# An antibody Fv against 4a-hydroxytetrahydrobiopterin dehydratase

The site on this Planctomycetota 4a-hydroxytetrahydrobiopterin dehydratase posed a problem of mixed chemistry. One loop placed acidic side chains beside a leucine, with a lysine and the start of a helix nearby. A binder had to cover nonpolar surface without leaving charged groups stripped of both water and partners.

Target sequence: MTERKRCKPCEGGVPKLTPAEAVEQGKETPLWEIDDESLAITRTFKCNRFTDAVELINKIAEIAEDQGHHPDLHLTGYRNLKVLLTTHAISGLSENDFIVAGDIDRVCGS

Starting Fv: VH: QVQLVQSGAEVKKPGSSVKVSCKASGYDFSEYRMHWVRQAPGQGLEWIGWIYPLLDAIEYNEKFKGKATITADESTNTAYMELSSLRSEDTAVYYCARAKFTSPDAYWGQGTLVTVSS VL: DIQMTQSPSTLSASVGDRVTITCRSSQSLLVKPNLYYLEWYQQKPGKAPKLLIYKASSLASGVPARFSGSGSGTEFTLTISSLQPDDFATYYCFQQYASPLTFGQGTKVEVK

Modelled complex:
């Protein structure tokens, strides 16, 4: 695990990562899938119980509020949590997406 | 089967606007980018922008910012492109396209001819 | 902006000929080893473009095996090994590496 990084505000006008840059950043978060168009990263968690999935959501929420960068959270089938990270202001990926992904991996003991 | 069906040809006067529709069927509309591409008579292809409902994201070619407005209606699986302040050089065929870079399949609408003349 | 330059602009050929079209990008389209965000399209008059090649070298669904793509970095080629009557058309390369997404200016393949 690398030392924790801080998200920086990423407002419009800052260019999104290129596909090559996204692949390079993804080496630090290998459990996260970069989508085919290099616009988002995802990781799916299959929890044991519904309450385990909700607990994970709450841990992710604390990370997101602390970093000021928020993923999409999709809980389906009572225990399958899909976490999607993208930077809406730039319609693509930023370093912040990978920072939050790394924080989530650290909390999960990856 | 995937289909993209566009609205019919339009004849417009300079200074007016036009809204072209692209109704999608046969796939999960929100999961793919919808591109808009134009082709002026006798000319090549030019990318205008895309909308990606899953990510609530949109991107324009800078050349078309202020000219084109791309929207989507997920309840009807329809993408729209509005062209404002029409000029004669906006005369072209406008295509919608669903293409995913890593997919062996690409789907294009039939094209919508927009003619701007006095 | 990534400029996509095709050559030649027009090509006269006969049925049976081997045809090669070149596309050069102003920047590398390499994403990771052996992955390039480059496509080839065929367009006939009055019709929408048809995908021929994706990822620089992968054949699209339903496209005859006489079509192939190759190249790397900034230089890519589309080859038709034995031109058929159905292949007289205009061909475009297209990059999806960086915004704005850009097409080459096109190469018209016409009857000699």
């Amino acid at each position: 695990m690398t030392e924790r990084k801080r998200c920086k505000p990423c407002e419009g006008g800052v260019p999104k990562l290129t596909p090559a840059e996204a692949v390079e950043q993804g080496k630090e978060t290998p459990l996260w899938e970069i989508d085919d168009e290099s616009l988002a990263i995802t990781r799916t968690f299959k929890c044991n119980r519904f309450t385990d999935a909700v607990e994970l959501i709450n841990k992710i929420a604390e990370i997101a509020e602390d970093q000021g960068h928020h993923p999409d959270l999709h809980l389906t089938g009572y225990r399958n949590l899909k976490v999607l990270l993208t930077t809406h202001a730039i319609s693509g990926l930023s370093e912040n997406d990978f920072i939050v992904a790394g924080d989530i991996d650290r909390v999960c003991g990856s | 089967q995937v289909q993209l069906v566009q609205s019919g040809a339009e004849v417009k006067k300079p200074g007016s606007s036009v809204k072209v529709s692209c109704k999608a069927s046969g796939y999960d509309f929100s999961e793919y980018r919808m591109h808009w591409v134009r082709q002026a008579p006798g000319q090549g292809l030019e990318w205008i922008g895309w909308i990606y409902p899953l990510l609530d994201a949109i991107e324009y070619n800078e050349k078309f910012k202020g000219k084109a407005t791309i929207t989507a209606d997920e309840s009807t699986n329809t993408a729209y492109m509005e062209l404002s302040s029409l000029r004669s050089e906006d005369t072209a065929v406008y295509y919608c396209a669903r293409a995913k870079f890593t997919s062996p399949d690409a789907y294009w609408g039939q094209g919508t001819l927009v003619t701007v003349s006095s | 902006d990534i400029q996509m330059t095709q050559s030649p602009s027009t090509l006269s050929a006969s049925v049976g000929d081997r045809v090669t079209i070149t596309c050069r990008s102003s920047q590398s389209l390499l994403v990771k080893p052996n992955l390039y965000y480059l496509e080839w399209y065929q367009q006939k008059p009055g019709k929408a473009p048809k995908l021929l090649i994706y990822k620089a070298s992968s054949l699209a669904s339903g496209v005859p095996a006489r079509f192939s793509g190759s190249g790397s970095g900034t230089e890519f080629t589309l080859t038709i090994s034995s031109l058929q009557p159905d292949d007289f058309a205009t061909y475009y390369c297209f990059q999806q590496y960086a915004s704005p997404l850009t097409f080459g200016q096109g190469t018209k393949v016409e009857v000699k």

All structures and effects below came from computational prediction, and none was confirmed by experiment. Antibody residues carry H: or L: for the heavy or light chain, target residues have no prefix, and numbering is sequential along each chain. Each trial was compared with the parent sequence, the best design up to that point.

## Trial 1: H:Arg33Leu

With H:Arg33Leu in CDR-H1, the Fv was predicted to bind more tightly. The arginine had lain against Glu37 and Leu39 and formed a salt bridge with Glu37. Leucine kept only the contact with Glu37, while the backbone of H:Phe101 gained a hydrogen bond to that residue. A smaller side chain may have let CDR-H3 settle against the loop, outweighing the lost ion pair. This variant became the parent sequence.

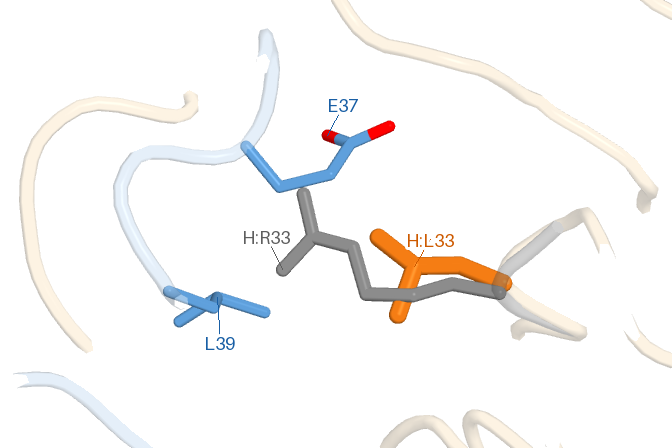
H:Arg33Leu beside Glu37 and Leu39, with the old side chain gray, the new one orange and target residues blue. Each close-up shows one of several predicted models, with close polar atoms joined by dashes; some don't hold up in repeat predictions, and the text doesn't count them.

## Trial 2: H:Leu55Phe

H:Leu55Phe made the modelled interface deteriorate sharply. In CDR-H2, the leucine had nestled against Leu39, Ala40 and Leu84, with a backbone hydrogen bond to His88. The variant could not be placed reliably, so its contacts were unknown, but a rigid ring may have been too bulky for this patch. The change was dropped.

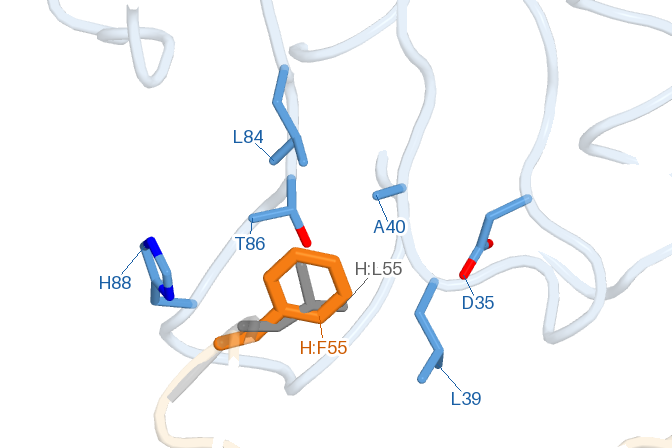
H:Leu55Phe with Asp35, Leu39, Ala40, Leu84, Thr86 and His88.

## Trial 3: H:Leu33Val

H:Leu33Val left predicted binding about the same. Valine touched Glu37 just as leucine had, suggesting that either aliphatic side chain could supply this modest contact. The parent sequence kept leucine.

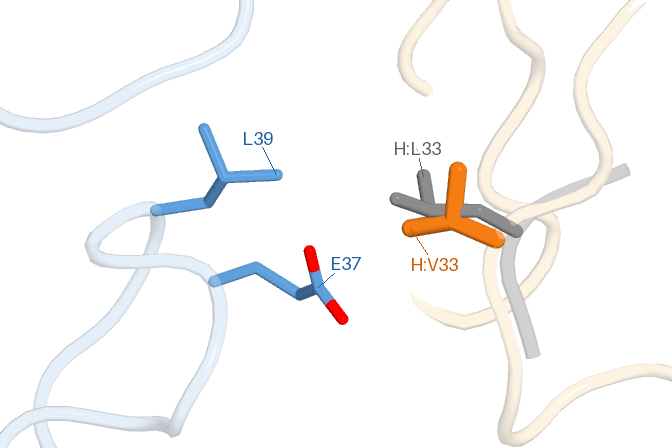
H:Leu33Val near Glu37 and Leu39.

## Trial 4: H:Leu55Gln + H:Thr102His + L:Tyr97Phe

The combination H:Leu55Gln + H:Thr102His + L:Tyr97Phe was predicted to bind far more weakly, and its position on the target was uncertain. Glutamine brought a polar amide to the nonpolar patch, and histidine replaced a threonine that hydrogen-bonded to Asp36. L:Tyr97 had covered Thr18, Pro19 and Ala20, and phenylalanine lacked the hydroxyl for its hydrogen bond to Thr18. Any of the three could have contributed, and none was kept.

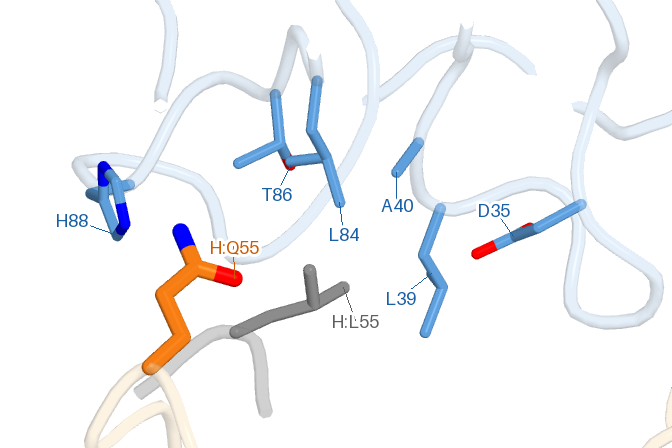
H:Leu55Gln laid onto the parent's pose, with Asp35, Leu39, Ala40, Leu84, Thr86 and His88.

## Trial 5: H:Leu55Asp

After H:Leu55Asp, the modelled interface deteriorated severely. No dependable binding geometry emerged. A carboxylate would probably be costly to bury where leucine had met Leu39, Ala40 and Leu84, especially near an acidic loop. Leucine stayed.

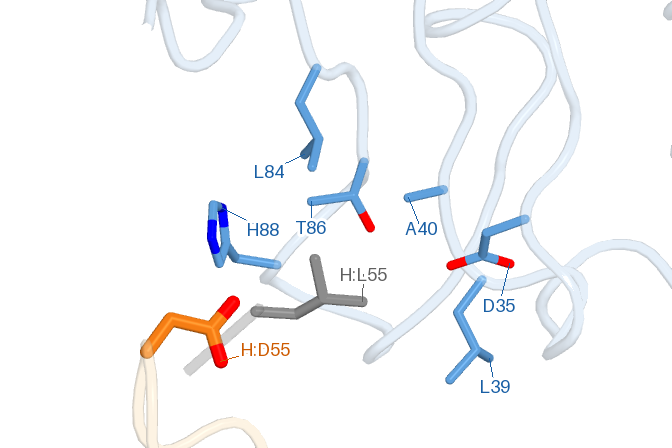
H:Leu55Asp superimposed on the parent's pose, near Asp35, Leu39, Ala40, Leu84, Thr86 and His88.

## Trial 6: H:Lys100Arg

H:Lys100Arg in CDR-H3 made no appreciable difference to the modelled interface. Lysine had only grazed Asp36 and Glu37 in the parent sequence, whereas arginine rested against Asp36 and formed a salt bridge with it. However, the backbone hydrogen bond from H:Phe101 to Glu37 disappeared, so gain and loss may have cancelled. Lysine was retained.

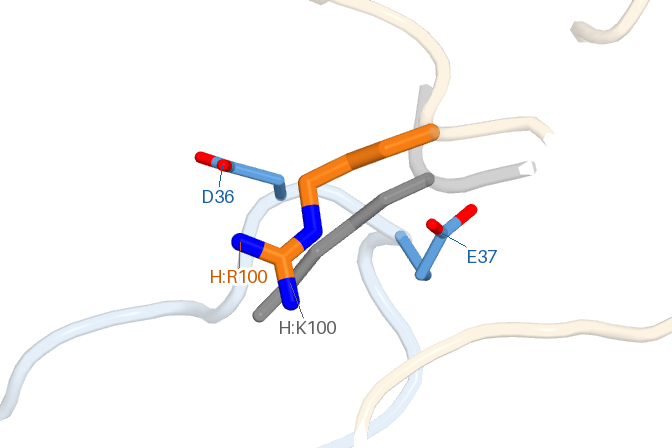
H:Lys100Arg beside Asp36 and Glu37.

## Trial 7: H:Thr102Tyr

The H:Thr102Tyr variant was predicted to bind much more weakly. Threonine had sat against Asp36 and hydrogen-bonded to it, while the variant had no trustworthy placement. Tyrosine also has a hydroxyl, but carries it beyond a large ring, probably too far out to reproduce that bond. The change was discarded.

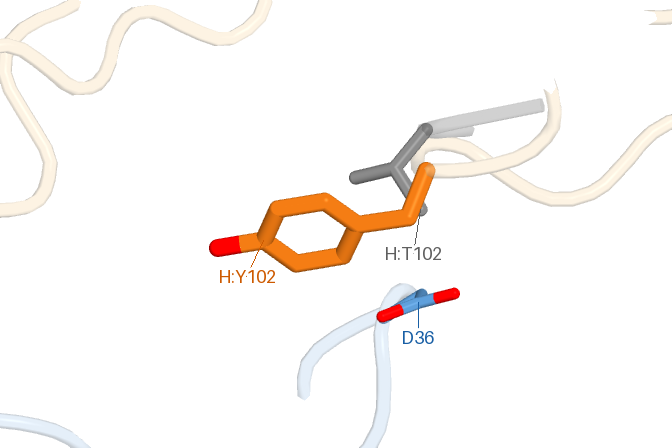
H:Thr102Tyr next to Asp36.

## Trial 8: H:Glu59Ser

A large deterioration of the modelled interface followed H:Glu59Ser. The glutamate had formed a salt bridge with Lys16, which a short, neutral serine could not replace. The variant's orientation was unresolved, so the importance of that ion pair remained an inference. Glutamate stayed.

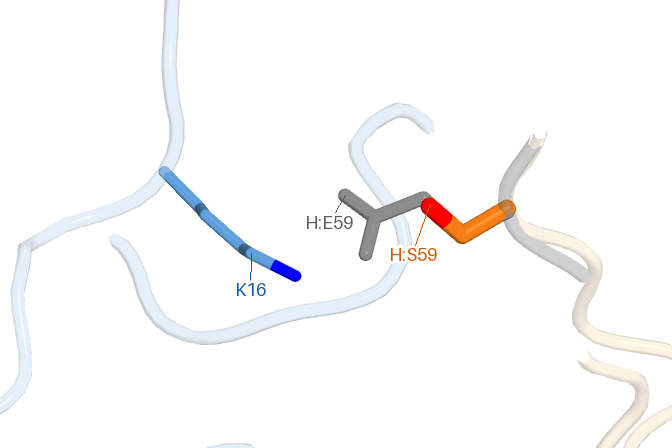
H:Glu59Ser laid onto the parent's pose, near Lys16.

## Trial 9: H:Leu55Val

H:Leu55Val was predicted to bind far more weakly, with no reliable arrangement of the complex. Valine preserved the nonpolar character but was shorter and branched closer to the backbone, so it may have failed to reach across Leu39, Ala40 and Leu84. Hydrophobicity alone seemed insufficient, and the parent sequence stood.

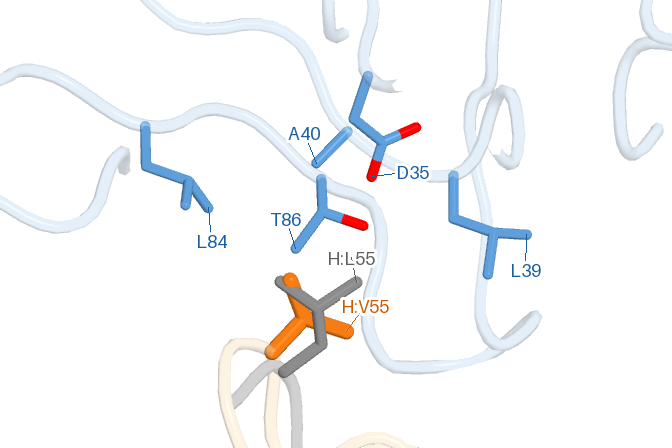
H:Leu55Val with Asp35, Leu39, Ala40, Leu84 and Thr86.

## Trial 10: H:Ile58His

Predicted binding was essentially unchanged by H:Ile58His. Both residues hydrogen-bonded to Ser91 through their backbone, which plausibly explained the tolerance for a different side chain. H:Leu33 also gained contact with Leu39, without evident benefit. The change was not carried forward.

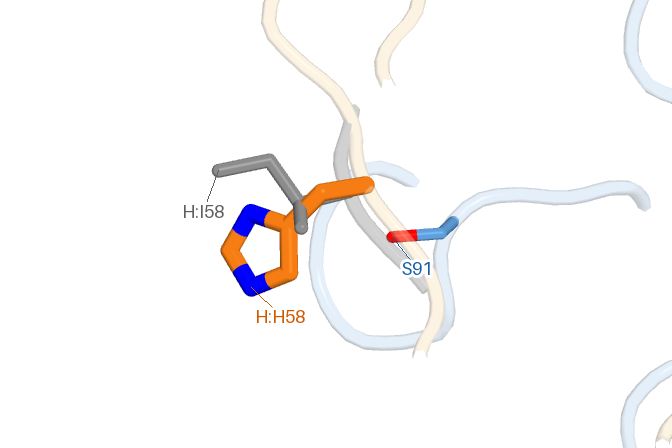
H:Ile58His beside Ser91.

## Trial 11: H:Phe101Leu

The modelled interface improved with H:Phe101Leu. Phenylalanine had offered a backbone hydrogen bond to Glu37, and leucine instead lay against that residue. Meanwhile, H:Thr102 lost its close packing with Asp36, and L:Tyr37 lost a hydrogen bond to the Asp36 backbone. Leucine may have fitted the loop more easily, though the contacts did not clearly explain the gain. This became the parent sequence.

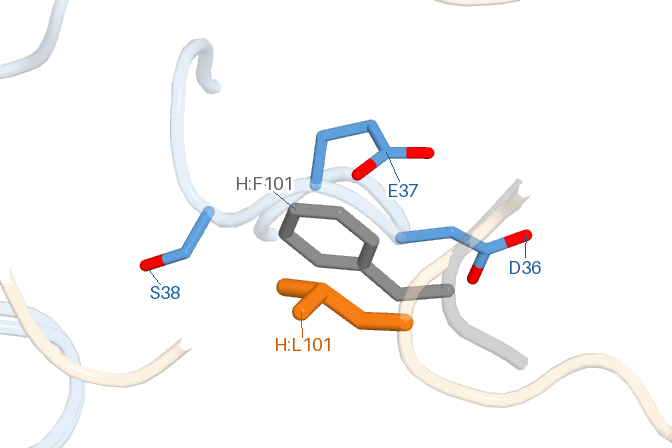
H:Phe101Leu with Asp36, Glu37 and Ser38.

## Trial 12: H:Leu55Phe

On the new parent sequence, H:Leu55Phe was again predicted to bind far more weakly. This time the ring could be located against Leu39, Ala40 and Leu84, but the backbone hydrogen bond to His88 was gone. Reaching the same neighbours apparently did not amount to fitting them, and the ring may have displaced the CDR-H2 backbone. Leucine was kept.

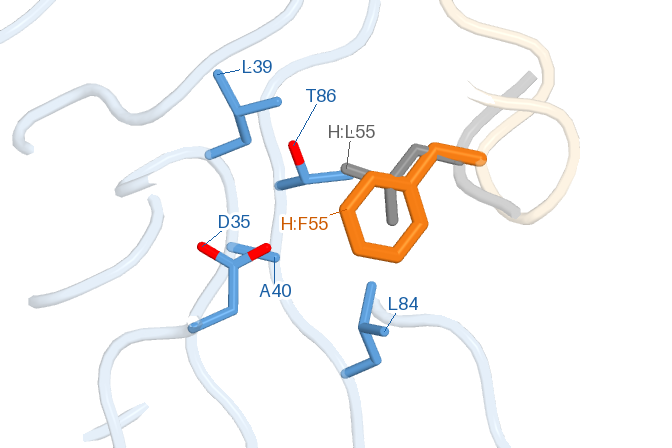
H:Leu55Phe among Asp35, Leu39, Ala40, Leu84 and Thr86.

## Trial 13: H:Leu101Arg + L:Leu30Glu + L:Gln96His

Together, H:Leu101Arg + L:Leu30Glu + L:Gln96His were predicted to bind more tightly. Where leucine had simply touched Glu37, arginine lay along Asp36 and Glu37, formed a salt bridge with Glu37, and hydrogen-bonded to its backbone and to Ser38. H:Thr102 regained its packing with Asp36, although H:Leu55 lost the bond to His88.

L:Glu30 only brushed Ala20, as leucine had, and L:His96 made marginal contact with Glu37 where glutamine had no steady partner. The arginine's network suited the acidic loop, but this trial could not apportion credit. All three changes entered the parent sequence.

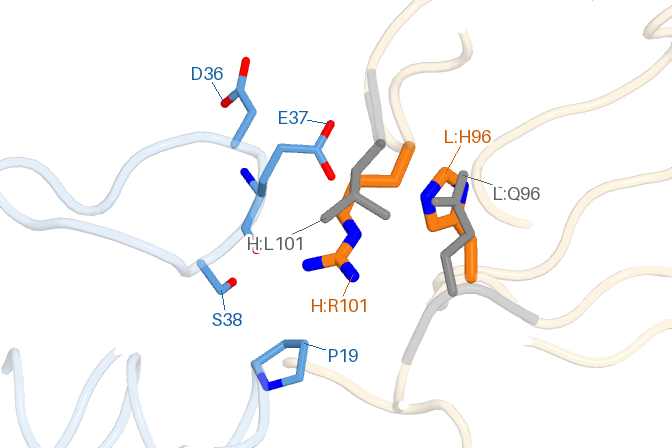
H:Leu101Arg and L:Gln96His with Pro19, Asp36, Glu37 and Ser38.

## Trial 14: H:Arg101Phe

With H:Arg101Phe, the modelled interface deteriorated. The salt bridge and hydrogen bonds gave way to a glancing contact with Glu37. L:Tyr37 gained hydrogen bonds to Ser38 and the Asp36 backbone, but these evidently did not compensate. Since the light-chain changes stayed in place, this isolated an advantage of arginine over phenylalanine, and arginine was retained.

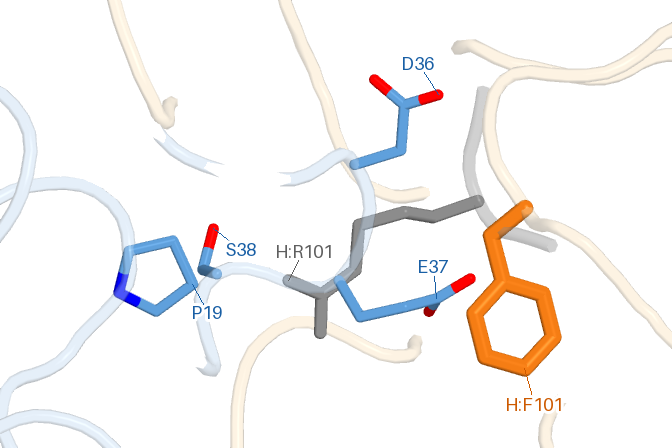
H:Arg101Phe with Pro19, Asp36, Glu37 and Ser38.

## Trial 15: H:Leu33Pro + H:Tyr52Asn + L:Val31Ile

H:Leu33Pro + H:Tyr52Asn + L:Val31Ile gave an Fv predicted to bind much more weakly, with no clear position on the target. H:Leu33 had contacted Glu37 and Leu39, H:Tyr52 had covered Leu39, and L:Val31 had met Pro19. Proline could have distorted the backbone, asparagine removed an aromatic surface, and isoleucine added bulk. Their effects could not be separated, and all were dropped.

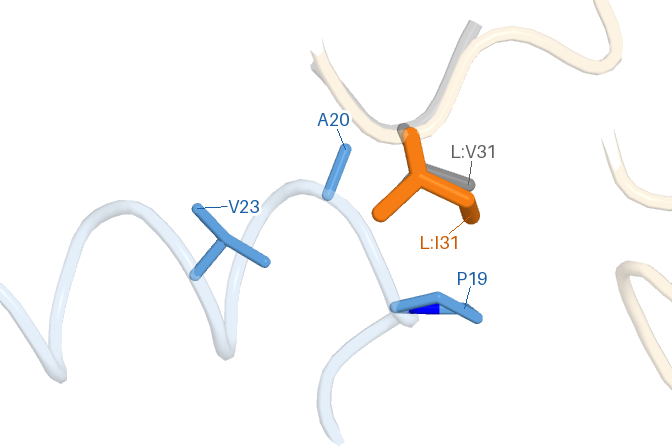
L:Val31Ile near Pro19, Ala20 and Val23.

## The final design

The best design came from trial 13 and differed from the start by H:Arg33Leu + H:Phe101Arg + L:Leu30Glu + L:Gln96His. It was predicted to bind far more tightly than the starting Fv, with a confidently modelled interface.

Final Fv: VH: QVQLVQSGAEVKKPGSSVKVSCKASGYDFSEYLMHWVRQAPGQGLEWIGWIYPLLDAIEYNEKFKGKATITADESTNTAYMELSSLRSEDTAVYYCARAKRTSPDAYWGQGTLVTVSS VL: DIQMTQSPSTLSASVGDRVTITCRSSQSLEVKPNLYYLEWYQQKPGKAPKLLIYKASSLASGVPARFSGSGSGTEFTLTISSLQPDDFATYYCFQHYASPLTFGQGTKVEVK

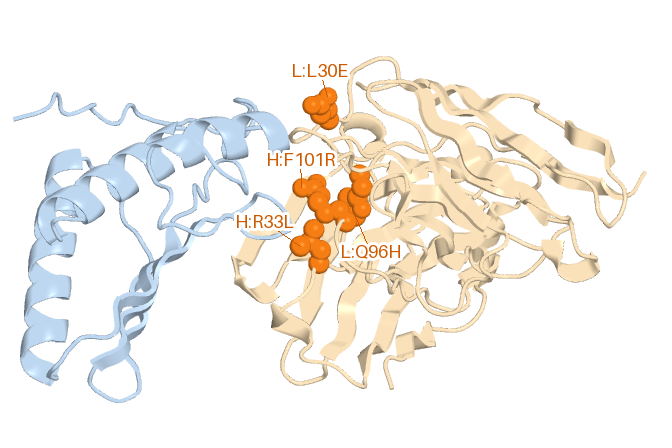
The final complex, with the target pale blue, the binder pale orange and side chains differing from the start as orange spheres.

## What the predictions favored

The acidic loop favored arginine at H:101 for Glu37 and Ser38, the small hydroxyl side chain of H:Thr102 for Asp36, and either lysine or arginine at H:100. At H:33, leucine outperformed arginine despite the lost salt bridge, and valine served about as well.

The nonpolar patch around Leu39 and Leu84 favored leucine at H:55, with H:Trp50 and H:Tyr52 also covering Leu39. Lys16 favored an acidic partner at H:59, while the backbone bond to Ser91 tolerated isoleucine or histidine at H:58. L:Val31, L:Tyr37 and L:Tyr97 covered Pro19, though their individual importance was not established.

The predictions argued most strongly against a larger, shorter or charged replacement for H:Leu55, a bulky ring at H:102, and removal of the charge at H:59.